The target was a DUF3574 domain-containing protein from Alphaproteobacteria.

Target sequence: MRTAQLFFGQNVGGKPGVSAAEFRKFVDEELTPRFPSGLTVLEGGGQWKGDENKLIREASKVVVLVLPNGIDANLKLNAARKAYKARFNQESVLLVTQPACVDF

Starting antibody Fv, with each chain numbered sequentially: VH: EVQLQQPGPVLVKPGASVRMSCKASGYTFTKNIMNWVKQSHGKSLEWIGIIYPKEGTAKYNQKFKGKATLTVDTSSSTAYMELNSLTSEDSAVYYCTRDSYGDDSVSGLDYWGQGTSVTVSS VL: DVVLTQTPLSLPVNIGDQASISCKSTKSLLEADGLDQLDWYLQKPGQSPQLLIYLASNRASGVPDRFSGSGSGTDFTLKISRVEAEDLGVYYCFQDYSKPTFGSGTKLEIK

All structures and outcomes here are model predictions, and none was tested experimentally.

## Mutant 1

Glycine in place of heavy Asp99, with valine in place of light Ala32, was predicted to hurt binding. Neither this mutant nor the starting design had a reliable pose, so contacts offered no explanation.

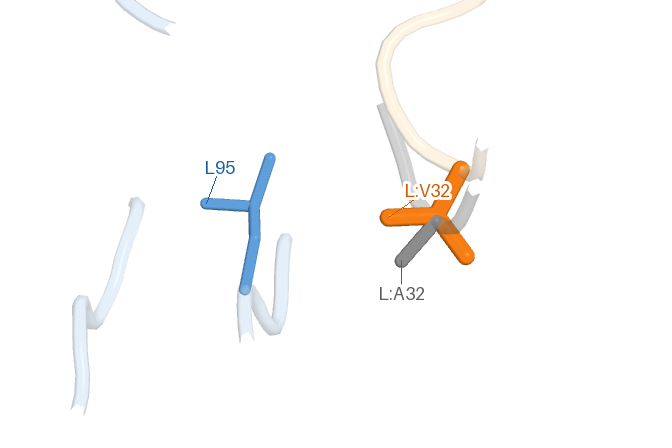
Valine in place of light Ala32 near target Leu95, with old side chains gray, new ones orange and target residues blue. Each close-up shows one of several predicted models, with close polar atoms joined by dashes; some don't hold up in repeat predictions, and the text doesn't count them.

## Mutant 2

Histidine, threonine and aspartate in place of heavy Tyr101, Gly102 and Gly108 gave a worse predicted binder than the current lead, still the starting design. These CDR-H3 substitutions also left the docking uncertain.

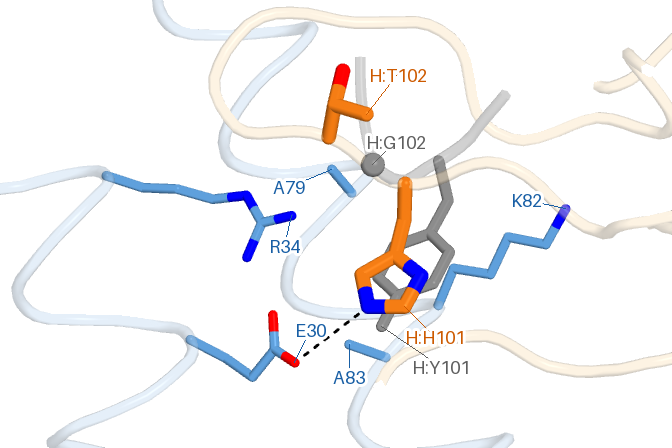
Histidine and threonine in place of heavy Tyr101 and Gly102, with target Glu30, Arg34 and Ala79.

## Mutant 3

Leucine in place of heavy Ile33 and lysine in place of light Gln37 greatly enhanced predicted binding. A credible pose emerged: in CDR-H1, Leu33 rested against helical target residues Lys82 and Ala86, while in CDR-L1, Lys37 hydrogen-bonded to target Asn78 despite the like charge of nearby Arg81. Either substitution could have been responsible, and both were carried forward.

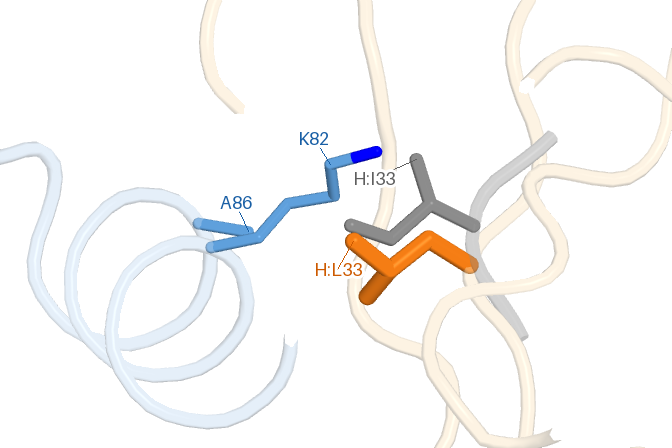
Leucine in place of heavy Ile33, with target Lys82 and Ala86.

## Mutant 4

Glutamine and leucine in place of heavy Asp104 and Ser107, plus asparagine in place of light Asp33, seemed not to matter for predicted binding. Position 104 lost its contact with target Lys76, but Leu107 packed against target Leu75. Light Asn33 traded a salt bridge to target Arg81 for a hydrogen bond to Asn78. Gains and losses may have cancelled, and the lead stayed.

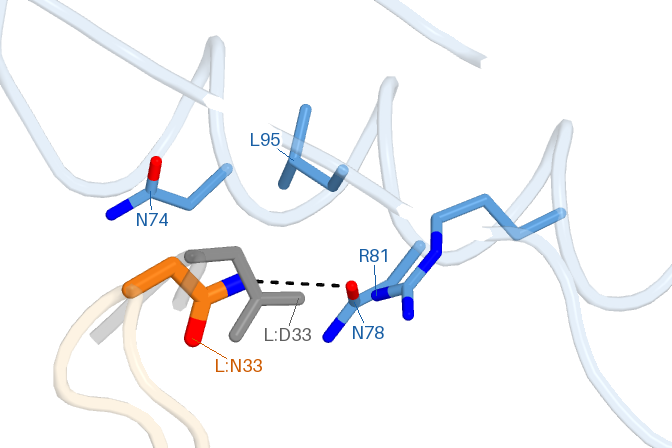
Asparagine in place of light Asp33, with target Asn74, Asn78, Arg81 and Leu95.

## Mutant 5

Tryptophan and glutamate in place of heavy Tyr101 and Asp104 gave a far worse predicted binder than the current lead. Tyr101 had hydrogen-bonded to target Glu30 and lain against Arg34, Ala79 and Ala83, while Asp104 had touched target Lys76. No dependable pose remained, perhaps because the larger side chains crowded CDR-H3.

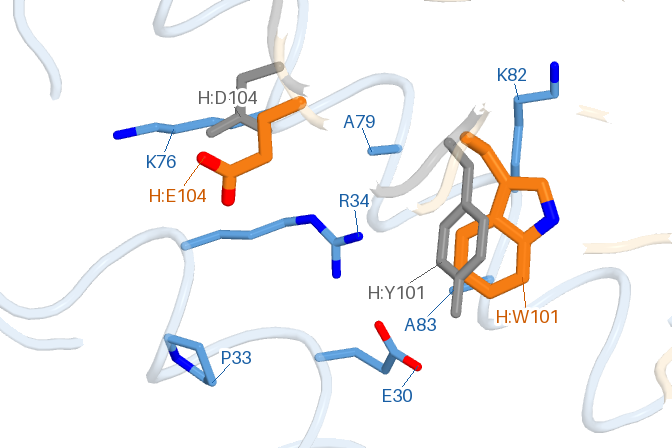
Tryptophan and glutamate in place of heavy Tyr101 and Asp104, with target Glu30, Arg34 and Lys76.

## Mutant 6

Tryptophan in place of heavy Tyr52 and proline in place of light Ala32 reduced predicted binding. In CDR-H2, Tyr52 had hydrogen-bonded to target Glu30 and Arg87. Tryptophan, lacking the hydroxyl, only packed against target Ala86 and Arg87, and heavy Glu55 lost its Arg87 salt bridge. These losses probably outweighed Pro32's new backbone hydrogen bond to target Thr97.

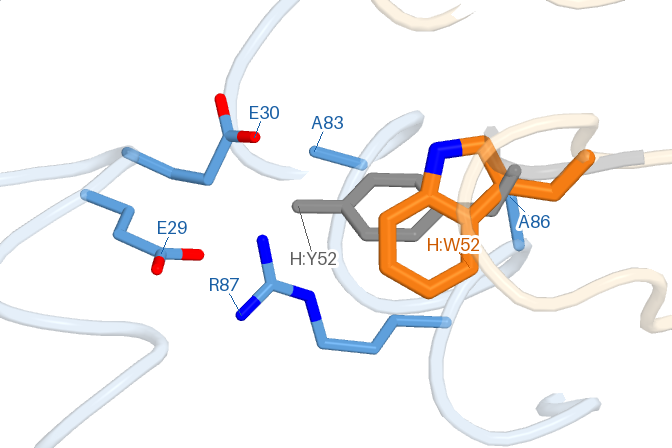
Tryptophan in place of heavy Tyr52, with target Glu30, Ala86 and Arg87.

## Mutant 7

Valine and tryptophan in place of heavy Leu33 and Glu55 were predicted to hurt binding. The shorter valine lost target Lys82 and only grazed Ala86. Tryptophan still lay against target Arg87 but could not replace glutamate's salt bridges to Lys25 and Arg87.

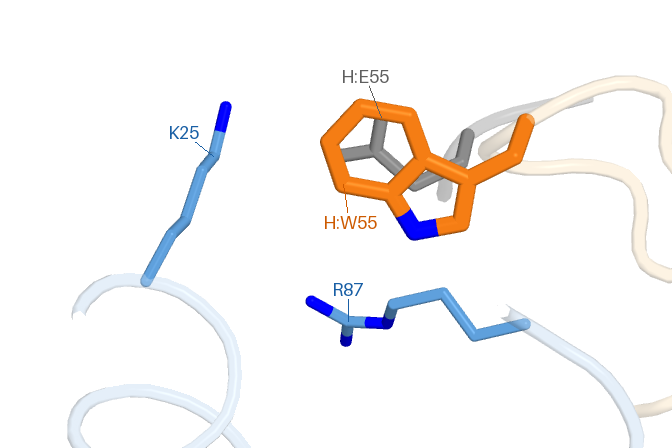
Tryptophan in place of heavy Glu55, with target Lys25 and Arg87.

## Mutant 8

Leucine and glutamine in place of heavy Asp99 and Ser105 made a worse predicted binder than the current lead. Ser105 had only brushed target Leu75, and glutamine found no stable partner. The likelier cost was at position 99, where neutral leucine gave up a salt bridge to target Lys82.

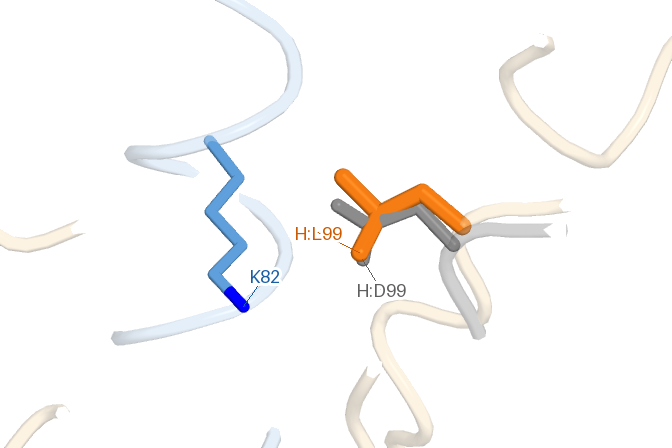
Leucine in place of heavy Asp99, with target Lys82.

## Mutant 9

Asparagine and serine in place of heavy Thr57 and Tyr101 strongly enhanced predicted binding. Asn57 kept threonine's hydrogen bond to the backbone of target Arg87 and added packing there. Ser101 shed tyrosine's hydrogen bonds but still touched target Ala79, while heavy Asp104 gained contact with target Arg34. A smaller residue may have let CDR-H3 settle, though neither substitution was tried alone. This became the current lead.

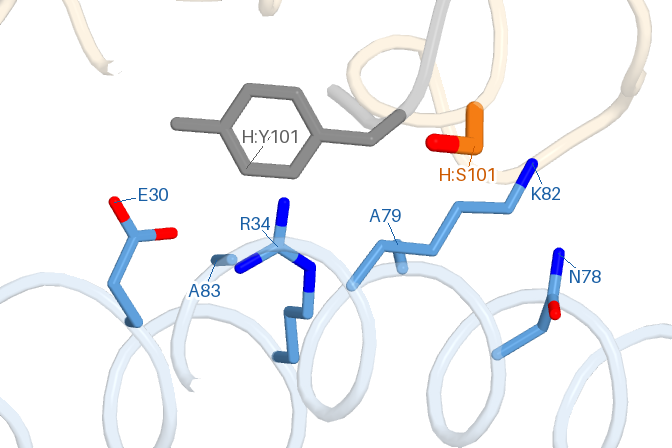
Serine in place of heavy Tyr101, with target Glu30, Arg34 and Ala79.

## Mutant 10

Leucine and phenylalanine in place of heavy Asn57 and Ser107 were predicted to hurt binding badly. Leu57 packed along target Arg87, Phe88 and Asn89, and Phe107 against Leu75 and Asn78. However, the hydrogen bond to the target Arg87 backbone vanished, and heavy Tyr52 slipped off target Glu30 and Ala83. Greasy contacts apparently could not compensate.

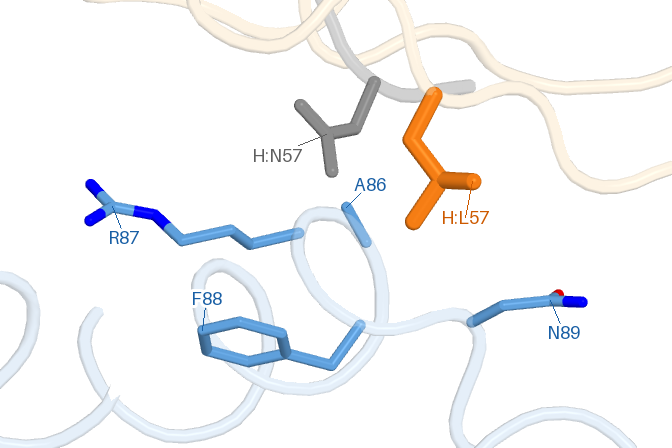
Leucine in place of heavy Asn57, with target Arg87, Phe88 and Asn89.

## Mutant 11

Tyrosine in place of heavy Lys54 and serine in place of light Lys37 yielded a much poorer predicted binder than the current lead. Lys54 had formed a salt bridge with target Glu30, and Lys37 a hydrogen bond with target Asn78. The pose became unreliable, suggesting that at least one lysine anchored it.

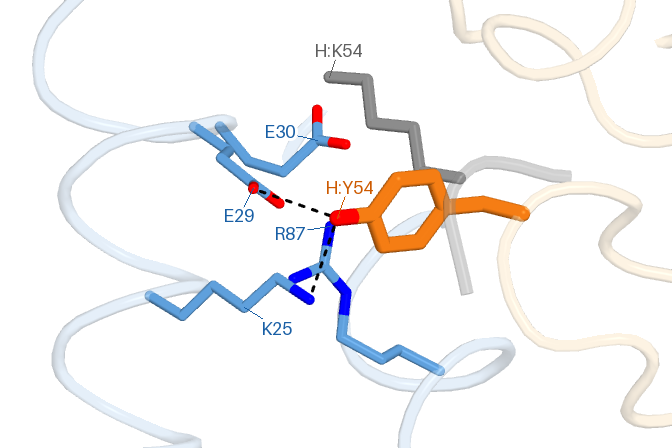
Tyrosine in place of heavy Lys54, with target Glu29 and Glu30.

## Mutant 12

Threonine, methionine and aspartate in place of heavy Ser105, Val106 and Ser107 enhanced predicted binding. Positions 105 and 106 still only skimmed target Leu75. Where Ser107 had grazed target Asn78 and Lys82, aspartate made a hydrogen bond and a salt bridge, respectively. That plausibly outweighed light Asp33's lost salt bridge to target Arg81, although aspartate was not tried alone. All three entered the current lead.

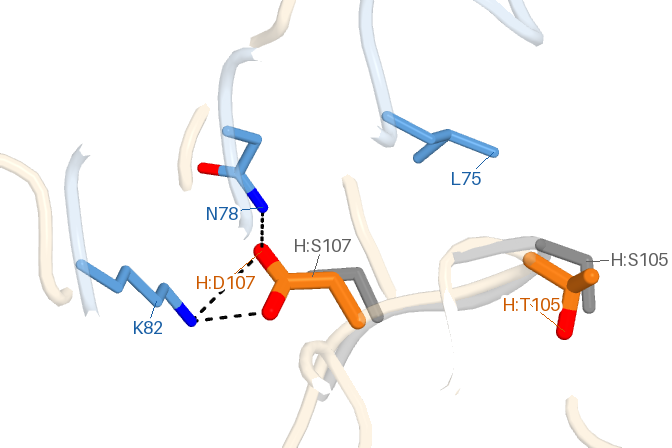
Aspartate and threonine in place of heavy Ser107 and Ser105, with target Leu75, Asn78 and Lys82.

## Mutant 13

Aspartate and arginine in place of heavy Lys59 and Gly102 were predicted to hurt binding severely. Lys59 had held a target loop through packing on Asn89, a hydrogen bond to the Gln90 backbone and a salt bridge to Glu91. Short, acidic aspartate lost nearly all of this. Arg102, where glycine had made little contact, paired with target Glu30 but sat near positive Arg34, and heavy Lys54 lost its Glu30 pairing.

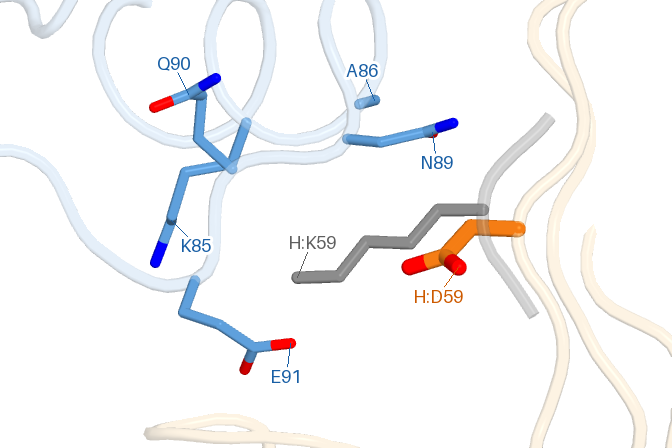
Aspartate in place of heavy Lys59, with target Asn89, Gln90 and Glu91.

## Mutant 14

Lysine in place of heavy Tyr52, with threonine and tryptophan in place of light Asp33 and Asp96, gave a far weaker predicted binder than the current lead. Lys52 paired with target Glu30 but lost the ring's packing and brought positive charge near Arg87. Thr33 lost target Leu95, and in CDR-L3, Trp96 merely packed against target Lys82 where aspartate had formed a salt bridge.

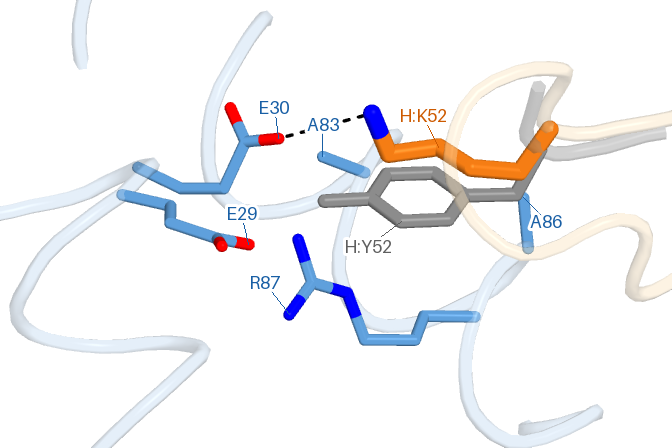
Lysine in place of heavy Tyr52, with target Glu30 and Arg87.

## Mutant 15

Tryptophan, methionine and isoleucine in place of heavy Glu55, Thr105 and Met106 sharply reduced predicted binding. Met105 reached target Asp72, and position 106 remained peripheral. Trp55 hydrogen-bonded to target Glu29 but again forfeited the Lys25 and Arg87 salt bridges, the likeliest cost.

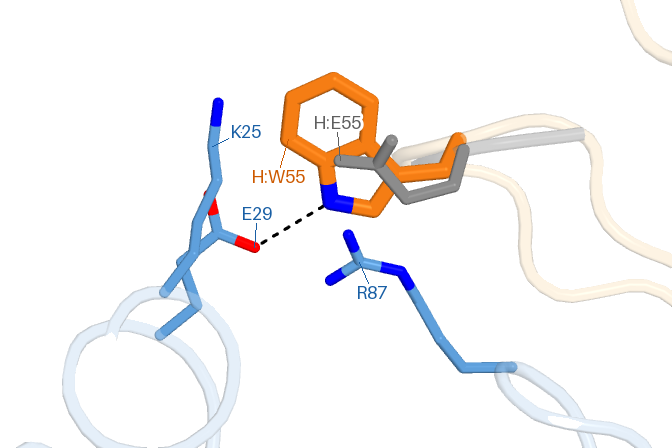
Tryptophan in place of heavy Glu55, with target Lys25, Glu29 and Arg87.

## Mutant 16

Tryptophans in place of heavy Gly102 and Asp104 were predicted to hurt binding considerably. Both lay against target Arg34, but Asp104's salt bridge to it disappeared. Heavy Tyr52 lost packing on target Glu30 and Ala83, hinting that the bulk displaced CDR-H2.

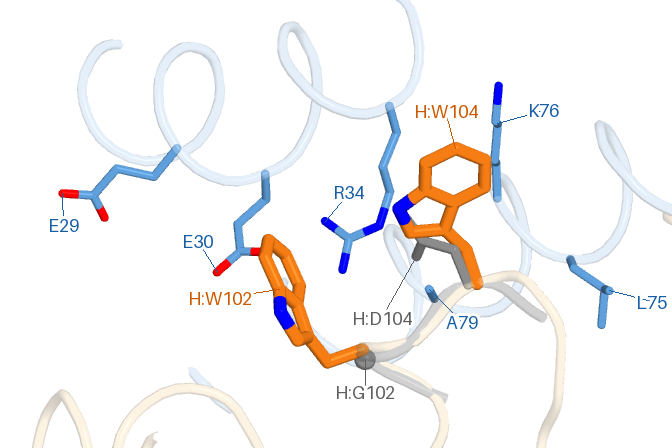
Tryptophans in place of heavy Gly102 and Asp104, with target Arg34 and Lys76.

## Mutant 17

Methionine and arginine in place of heavy Tyr52 and Asp107 produced a far worse predicted binder than the current lead. Met52 retained only packing against target Arg87. Arg107 lost aspartate's bonds to target Asn78 and Lys82, and its charge was probably ill-suited to this basic helix.

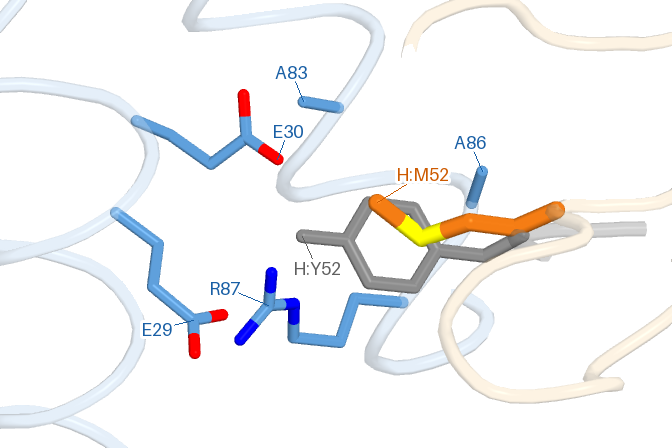
Methionine in place of heavy Tyr52, with target Glu30, Ala83 and Arg87.

## Mutant 18

Tryptophan in place of heavy Leu33 and methionine in place of light Leu55 greatly reduced predicted binding. In CDR-L2, Met55 packed against target Leu75 and Asn78, where leucine had made scant contact. Trp33 kept target Lys82 but moved from Ala86 to Ala83, perhaps crowding heavy Tyr52, which lost its packing there.

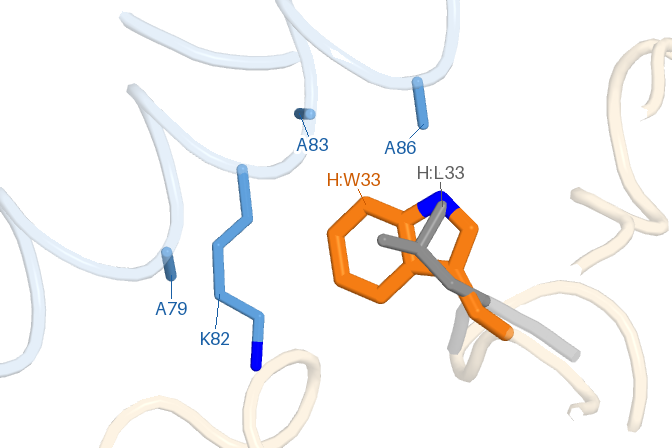
Tryptophan in place of heavy Leu33, with target Lys82, Ala83 and Ala86.

## What the predictions favored

Mutant 12 was best overall, with a confidently modelled interface and far better predicted binding than the start. It carried heavy Leu33, Asn57, Ser101, Thr105, Met106 and Asp107, plus light Lys37.

Final sequence: VH: EVQLQQPGPVLVKPGASVRMSCKASGYTFTKNLMNWVKQSHGKSLEWIGIIYPKEGNAKYNQKFKGKATLTVDTSSSTAYMELNSLTSEDSAVYYCTRDSSGDDTMDGLDYWGQGTSVTVSS VL: DVVLTQTPLSLPVNIGDQASISCKSTKSLLEADGLDKLDWYLQKPGQSPQLLIYLASNRASGVPDRFSGSGSGTDFTLKISRVEAEDLGVYYCFQDYSKPTFGSGTKLEIK

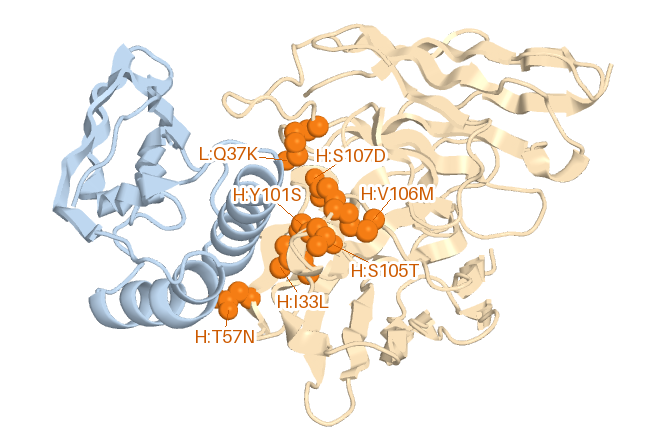
The final complex, with the target pale blue, the binder pale orange and side chains differing from the start as orange spheres.

The predictions favored acids facing the target's basic residues: heavy Asp99, heavy Asp107 and light Asp96 around Lys82, heavy Glu55 at Lys25 and Arg87, and heavy Asp104 at Arg34. Heavy Lys54 and Lys59 complemented target Glu30 and Glu91.

They also favored tyrosine at heavy 52, bonding to target Glu30 and Arg87, and mid-sized leucine at heavy 33 against target Lys82 and Ala86. Hydrogen-bonding side chains suited heavy 57, at the target Arg87 backbone, and light 37, at target Asn78. Small serine suited heavy 101, while heavy 105 and 106 contributed little contact.

Since substitutions came in groups, these individual preferences remained inferences. The modelled patterns to avoid were charge reversals, trading polar anchors for hydrophobic packing, and added bulk: every mutant that introduced tryptophan fared worse.